Student: The target is a bacterial DNA-deoxyinosine glycosylase: MERIACFDPVIGENSRVLILGTMPSVRSLQENFYYAHPGNAFWKILGEAYGCEVFTVEQKRAVILENGLALWDVMRSCERSGSLDSAIRNPIPNDFAALFERYPDIRRVLFNGAKAEECFLRLAGETLGGREAVRLPSTSPANTLPFEEKCRIWLDALQQRDFTAKYRAEEGS

The starting minibinder is: SLEIIRQLYIAQRNFSVNILYPSLVGKSEEEAKKIMEEDFDDIYMDFAMENGDNSEELEQAYLKNRDYFIEELVKYLKEKKQ

A model of the two together, with the target as the first chain:
Amino acid sequence: MERIACFDPVIGENSRVLILGTMPSVRSLQENFYYAHPGNAFWKILGEAYGCEVFTVEQKRAVILENGLALWDVMRSCERSGSLDSAIRNPIPNDFAALFERYPDIRRVLFNGAKAEECFLRLAGETLGGREAVRLPSTSPANTLPFEEKCRIWLDALQQRDFTAKYRAEEGS
Amino acid sequence: SLEIIRQLYIAQRNFSVNILYPSLVGKSEEEAKKIMEEDFDDIYMDFAMENGDNSEELEQAYLKNRDYFIEELVKYLKEKKQ
């Protein structure tokens, strides 16, 4: 049985929207950063959403932090018994109560896929409080929904928020 | 169900043709097969988790598809070496 640990969050004082996957893929662990699987649409979607190139880890961190986002996964660690065993064994979720206490401006959670939502609600759902939670289509290549449709759904979720309203109000009338 | 198995095949095909095969040009046959197996296993795990399907039927369909696409990989790599 091999134990898999998640990455540290990408998060800052201006983060308002938390994006959660279930746990890192094998390719992400090998490449040592989020969503590194070559068919994963996540970074392409973020590039479309914010009009930038997202190739290096530095660029990836920047697009998250500069746009009020945060990245983490639901699982702090878990175990797998075999290469094709899809069961998540002995799960330990991340401490979301501590995260939300330290970053209270996070009022919205976006789940990258149904499994991330299911795991979060089962293991840490008590921590959600009054925050809005939205399930989005998984960016994994396992999801055969066409890119244009995934992208449209993700863009709607990323751009529909009080975040933009607060920004407009602060800049004045 | 037959629809879930069909969707798995489509996911494996799309990833093979559009992403994996082009990215493996220049690698040895042995190295390319290993990378493909690892990336396909990630796809299968994601697919199984998202569909809540951990059946032997789905796993067998996955393995059959993987063997087929690895055979196609070998042909693709030989064509590109010419």

Tutor: All the structures and binding changes we discuss are computed predictions, not experimental observations.

Student: Can Met45Arg, Met49Trp and Tyr62Ile together be regarded as beneficial for engaging the target?

Tutor: No, they are predicted to be detrimental. Met45, in the binder's second helix, lies against the target's Arg80 and Leu84 to Ser86. Arginine there brings positive charge near the target's Arg80 and Lys115, probably causing repulsion. Trp49 reaches the target's Ala114 and Glu118, but Ile62 loses the target's Leu84 and the binder shifts.

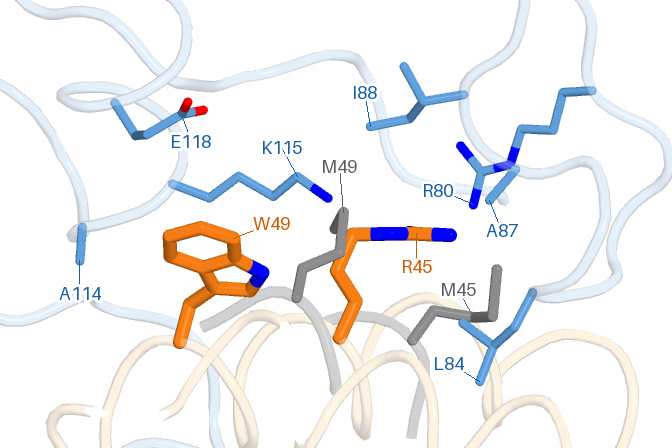
Met45Arg and Met49Trp near the target's Arg80, Lys115 and Glu118, with old side chains gray, new ones orange and target residues blue. Throughout, dashed lines are the polar contacts of just the one model drawn; the description keeps to bonds found in a majority of the models.

Student: If we swap in Ala11Leu, Asp42Asn and Tyr44Met, does the binder hold on differently?

Tutor: Yes, its predicted hold is far weaker, with no reliable placement. Originally, Ala11 meets the target's Ala142, Tyr44 meets its Leu84, and Asp42 hydrogen-bonds to its backbone at Val26 and Arg27. Asparagine lacks the negative charge that suits backbone NH groups, though any of these changes could be responsible.

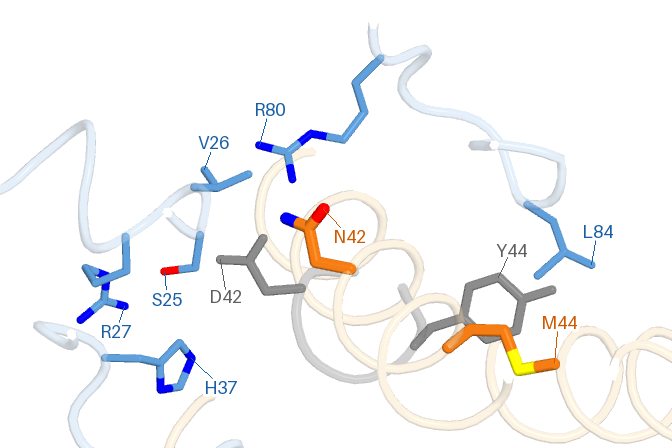
Asp42Asn and Tyr44Met with the target's Val26, Arg27 and Leu84.

Student: True or false: the Met45Ala, Glu50Arg, Tyr62Trp variant binds less tightly than the working design.

Tutor: True, far less tightly in the prediction, and its position is uncertain. Binder Glu50 hydrogen-bonds to the target's backbone at Ala114 and Lys115, a role arginine is ill suited to fill. Alanine also removes most of Met45's side chain, while tryptophan adds bulk beside the target's Leu84.

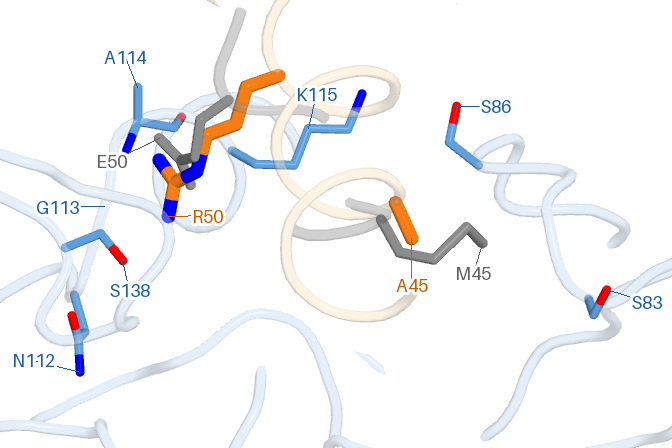
Glu50Arg and Met45Ala, overlaid on the earlier pose, with the target's Ser86, Ala114 and Lys115.

Student: Does Tyr44Trp alone make a better or a worse binder?

Tutor: A much worse one, by prediction. Tryptophan keeps tyrosine's contact with the target's Leu84 and even hydrogen-bonds to its backbone. But binder Phe15, Ile19 and Asp42 lose contacts with the target's His37 to Gly39, suggesting that the larger ring disturbs the fit elsewhere.

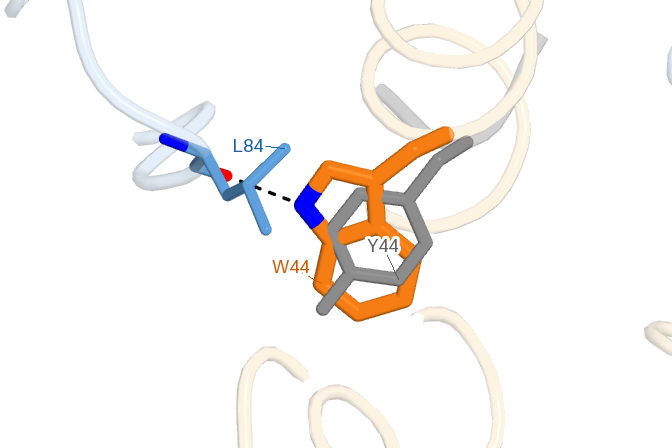
Tyr44Trp beside the target's Leu84.

Student: What would you expect from Met45Tyr?

Tutor: Expect much weaker binding. Tyrosine retains the target's Arg80 and Ser86 but loses its Leu84 and Asp85, and binder Ile10, Asp42 and Glu50 also shed contacts. A rigid ring probably cannot follow this loop as flexible methionine does.

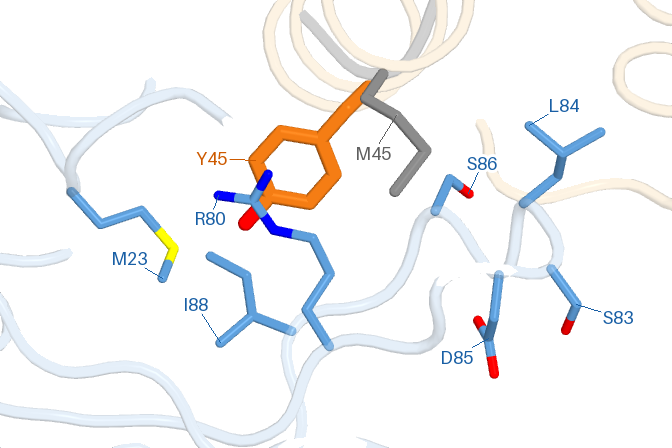
Met45Tyr with the target's Arg80 and Leu84 to Ser86.

Student: Can Asp39Trp be regarded as beneficial?

Tutor: Yes, it is predicted to be beneficial, and it enters the working design. This second-helix position gives up a salt bridge with the target's Arg27, keeps its backbone hydrogen bond to the target's His37, and now rests on the neighboring Pro38. Aromatic rings sit well against proline, which may outweigh both the lost bridge and binder Asp42's lost contacts with the target's Val26.

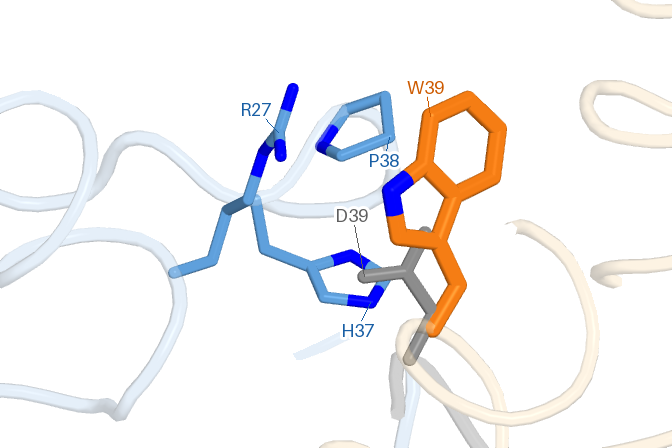
Asp39Trp with the target's Arg27, His37 and Pro38.

Student: With Phe15Gln, Asp41Val and Phe47Val, does the hold change?

Tutor: Yes, the modelled hold weakens greatly, and no dependable arrangement emerges. Phe15, in the first helix, covers the target's His37 to Gly39, while Asp41 meets its Leu84 and Phe47 its Ala142. Removing both rings plausibly costs nonpolar contact, and valine is poor at supporting helices.

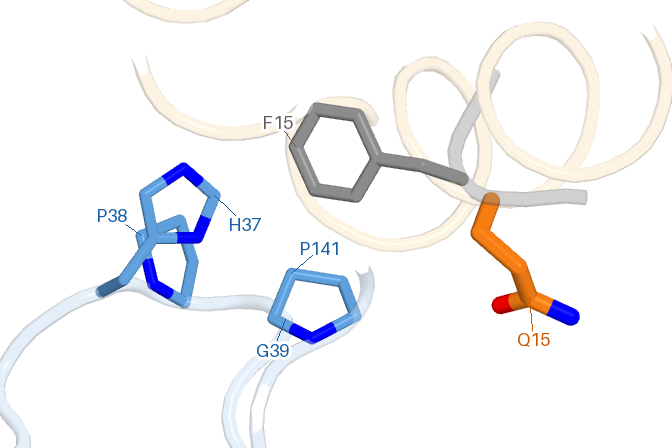
Phe15Gln, overlaid on the earlier pose, with the target's His37, Pro38 and Gly39.

Student: True or false: Gln7Thr, Asp41Ser and Met49Asp make binding less tight.

Tutor: True, predicted binding is far weaker. Thr7 loses glutamine's hydrogen bond to the target's Thr144, and Ser41 only grazes its Leu84. Met49 spans the target's Thr22, Ile88 and Lys115, whereas aspartate keeps just the lysine. Binder Met45 loses much of its contact too. The shorter side chains seem to fall short of their partners.

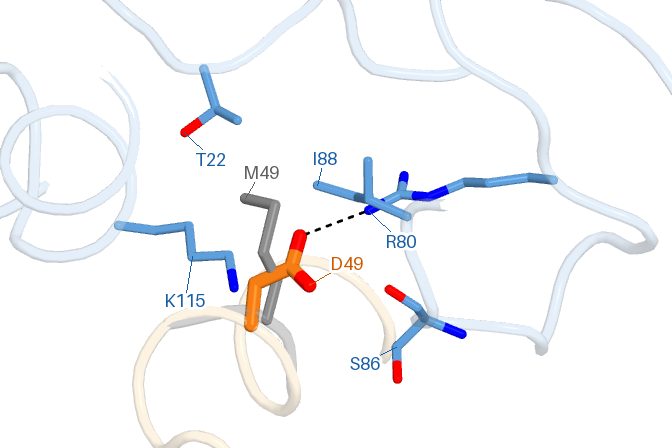
Met49Asp with the target's Thr22, Ile88 and Lys115.

Student: Do Asp42Met, Asp46Met and Asn54Tyr give a better or a worse binder?

Tutor: A far worse one computationally, without a trustworthy pose. Methionine cannot reproduce Asp42's hydrogen bond to the target's Arg27 backbone, or Asp46's to its Ser140, which may explain the drop. Asn54, in a binder loop, only brushes the target's Asp85 to Ala87 beforehand, so tyrosine's part is unclear.

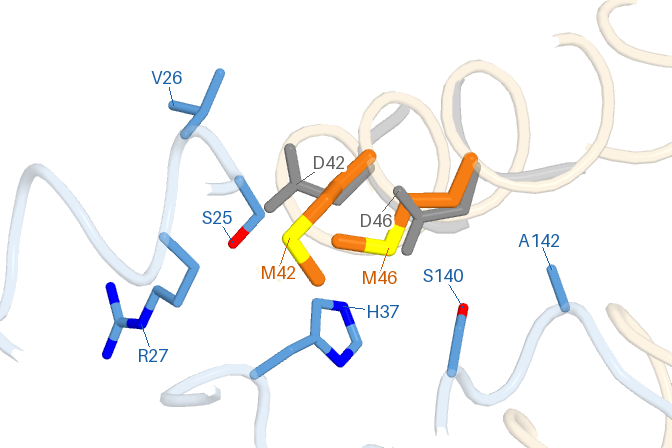
Asp42Met and Asp46Met, overlaid on the earlier pose, with the target's Arg27, His37 and Ser140.

Student: What would you expect from Asp42Gly by itself?

Tutor: Expect a large loss of binding. Aspartate's hydrogen bond to the target's Arg27 backbone and its contact with the target's His37 both vanish, and binder Met45 loses the target's Leu84 to Ser86. This isolates position 42 as important, probably as a polar anchor, although glycine may also loosen the helix.

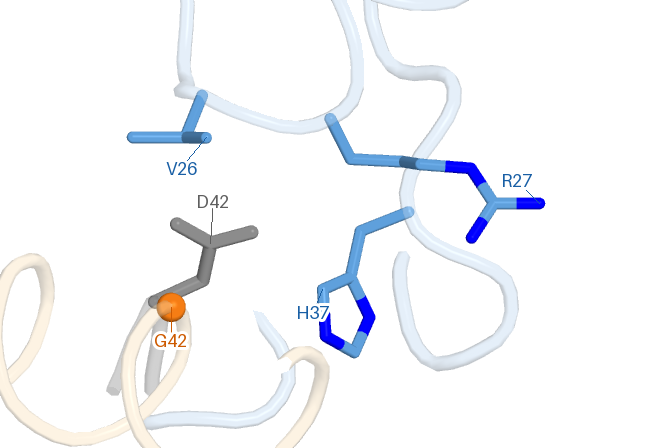
Asp42Gly with the target's Val26, Arg27 and His37.

Student: Can Asp42Asn, Met49Gln and Glu50Phe be considered beneficial?

Tutor: No, they are predicted to be highly detrimental, leaving the binder's placement unresolved. Both acids that hydrogen-bond to the target's backbone are replaced, and glutamine puts a polar group where methionine meets the target's Ile88. Their separate costs are unknown.

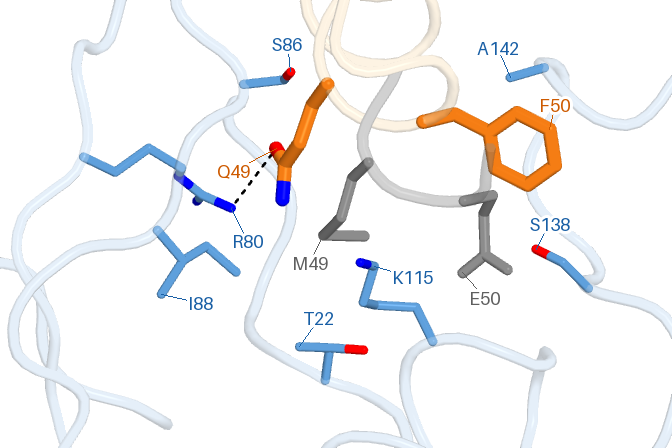
Met49Gln and Glu50Phe with the target's Thr22, Ile88 and Lys115.

Student: If we swap in Phe15Val, Asp46Ala and Asn54Pro, is the hold any different?

Tutor: Yes, it is predicted to be much poorer, with no convincing pose. Valine offers less surface to the target's His37 to Gly39, alanine cannot hydrogen-bond to its Ser140, and proline restricts the binder's loop. Each could contribute.

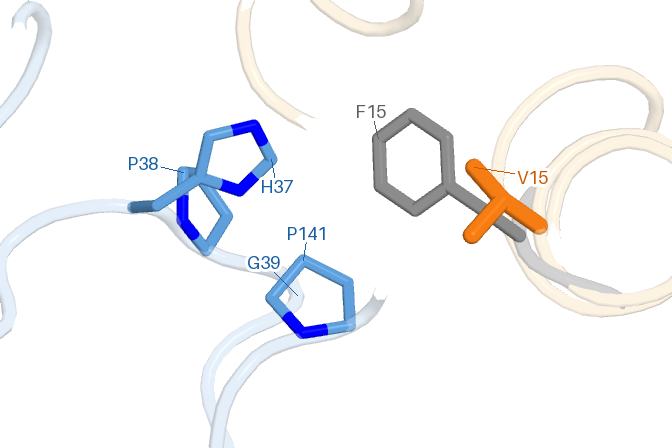
Phe15Val with the target's His37, Pro38 and Gly39.

Student: True or false: the Gln12Leu, Ile19Val, Gly52Asn variant binds less tightly.

Tutor: False; it is predicted to bind more tightly, and all three changes are kept. Position 12 has no lasting target contact either way, and Val19 preserves isoleucine's contact with the target's Pro38. In the binder's loop, Asn52 adds a hydrogen bond to the target's Lys115 where glycine offered nothing, and binder Asp42 regains the target's Val26. Those bonds may help, but no change is tested alone.

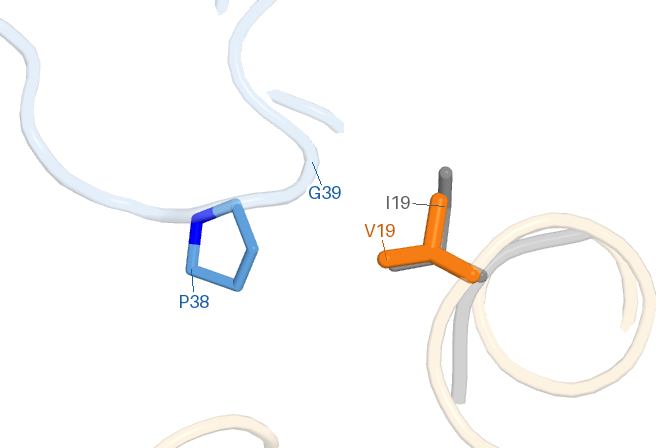
Ile19Val beside the target's Pro38 and Gly39.

Student: Do Phe15Tyr, Val19Thr and Asn54Thr make it a better or a worse binder?

Tutor: A worse one, the predictions say. Tyr15 keeps the target's His37 but trades its Pro38 and Gly39 for Pro141. Thr19 still meets the target's Pro38, while Thr54 touches its Ala87 instead of hydrogen-bonding to Ser86. Binder Gln7 and Ile10 lose the target's Thr144, so the added hydroxyls perhaps unsettle the first helix.

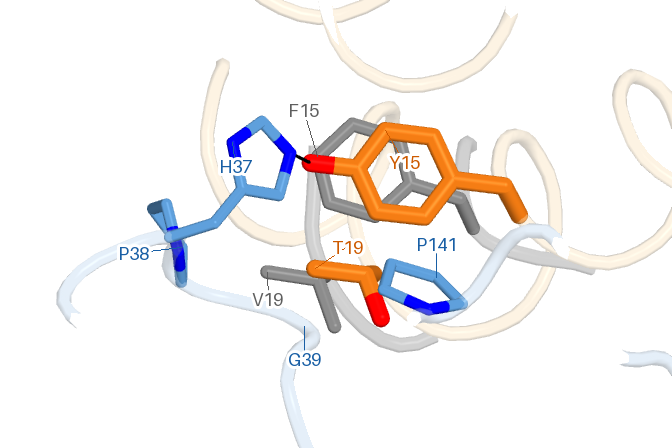
Phe15Tyr and Val19Thr with the target's His37, Pro38 and Pro141.

Student: What would you expect from Ala11Asn, Asp41Ile and Met49Tyr?

Tutor: Expect far weaker binding, with no clear docking position. The original residues meet the target's Ala142, Leu84 and the patch around Ile88, respectively. The replacements are bulkier, so crowding is possible, but there are no dependable new contacts to confirm it.

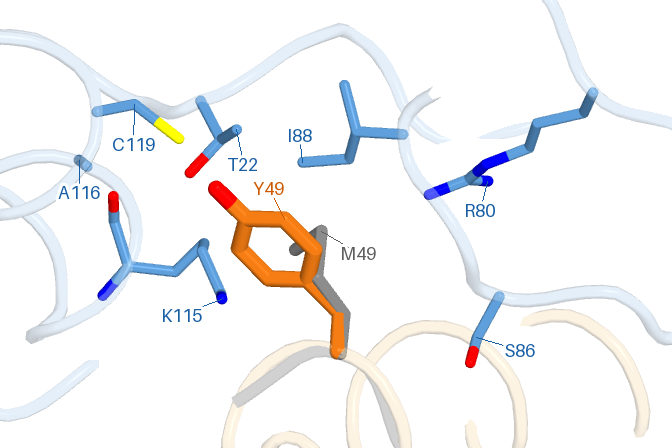
Met49Tyr, overlaid on the earlier pose, with the target's Thr22, Ile88 and Lys115.

Student: Can Leu20Gly, Glu59Arg and Asp67Ala be regarded as beneficial?

Tutor: Yes, they are predicted to be beneficial, and all join the working design. Positions 20 and 67 make no persistent target contact before or after, and Arg59, in the third helix, touches the target's Leu84 as glutamate did. Elsewhere, binder Trp39 gains contact with the target's His37, and binder Asn54 hydrogen-bonds to its Ser86 backbone. The effect may be indirect; the changed residues' own contacts don't explain it.

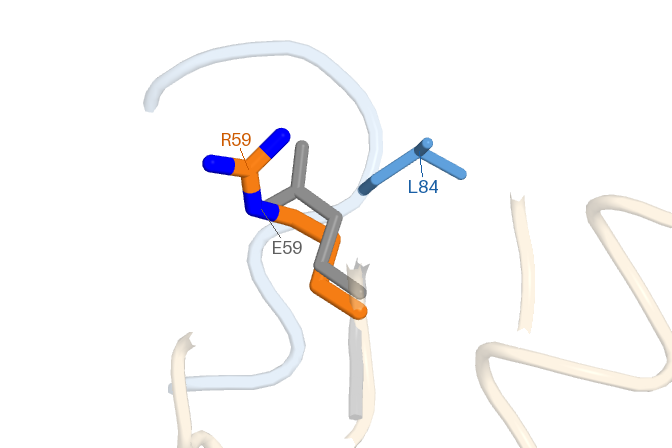
Glu59Arg beside the target's Leu84.

Student: Does swapping in Glu50Pro alter the hold?

Tutor: Yes, the computed hold is far weaker. Proline loses all of glutamate's contacts with the target's Gly113 to Lys115, including the backbone hydrogen bonds, and binder Asn52 loses its bond to that lysine. Proline also disrupts helices, so both chemistry and shape probably suffer.

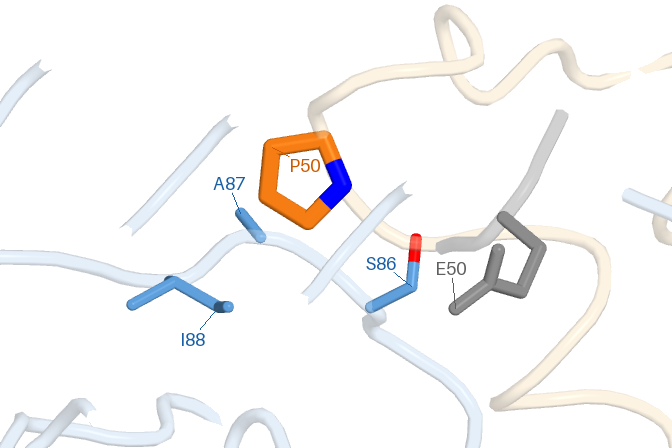
Glu50Pro, with the old binder overlaid on the new pose, near the target's Ser86, Ala87 and Ile88.

Student: True or false: Ala11Met, Ile43Met and Met49Tyr make binding less tight.

Tutor: True, predicted binding is weaker. Met11 gains the target's Pro141, but Met43 loses isoleucine's contact with its Ala142, and Tyr49 loses its Thr22. Binder Met45 and Asp46 also give up contacts, suggesting a poorer overall fit despite a new hydrogen bond from binder Asp42 to the target's Ser25.

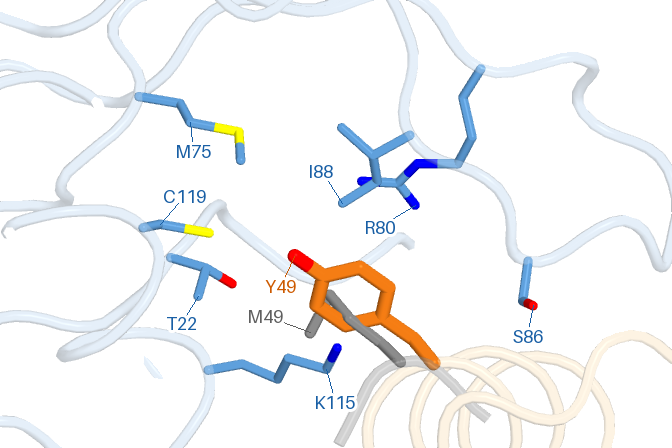
Met49Tyr with the target's Thr22, Ile88 and Lys115.

Student: Which design comes out best overall?

Tutor: The one carrying Gln12Leu, Ile19Val, Leu20Gly, Asp39Trp, Gly52Asn, Glu59Arg and Asp67Ala. It is predicted to bind far better than the start, with a confidently modelled interface: SLEIIRQLYIALRNFSVNVGYPSLVGKSEEEAKKIMEEWFDDIYMDFAMENNDNSEELRQAYLKNRAYFIEELVKYLKEKKQ

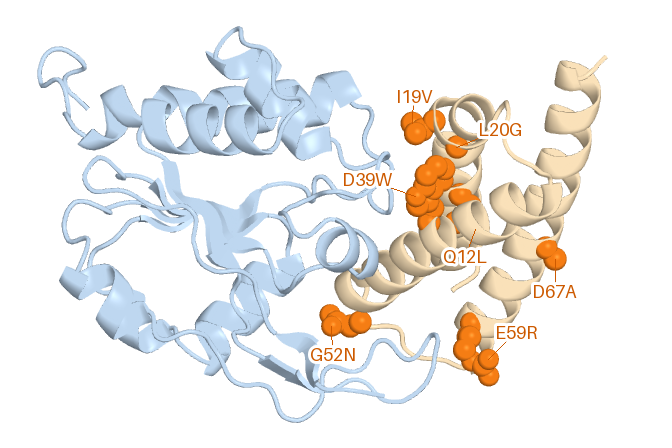
The whole final complex, with the target pale blue, the binder pale orange and side chains that differ from the start as orange spheres.

Student: So what does this target want from a binder?

Tutor: The predictions favor a second helix that combines acidic anchors with well-fitted nonpolar side chains. Binder Asp42 hydrogen-bonds to the target's backbone at Val26 and Arg27, and Glu50 does so at Ala114 and Lys115. Asp46 bonds to the target's Ser140, though it is only ever changed alongside other positions.

Around the target's His37 and Pro38, they favor the binder's aromatic Trp39 and Phe15, supported by Val19 and Ile43. The target's Leu84 loop suits flexible Met45 and the ring of Tyr44, and its Ile88 patch suits Met49. At the edges, binder Gln7, Asn52 and Asn54 supply hydrogen bonds, with less certain individual value.

The predictions argue against removing the acidic anchors, putting glycine at 42 or proline at 50, forcing larger rings into 44 or 45, and probably placing positive charge near the target's Arg80 and Lys115. They favor new contacts that leave the rest of the interface largely in place.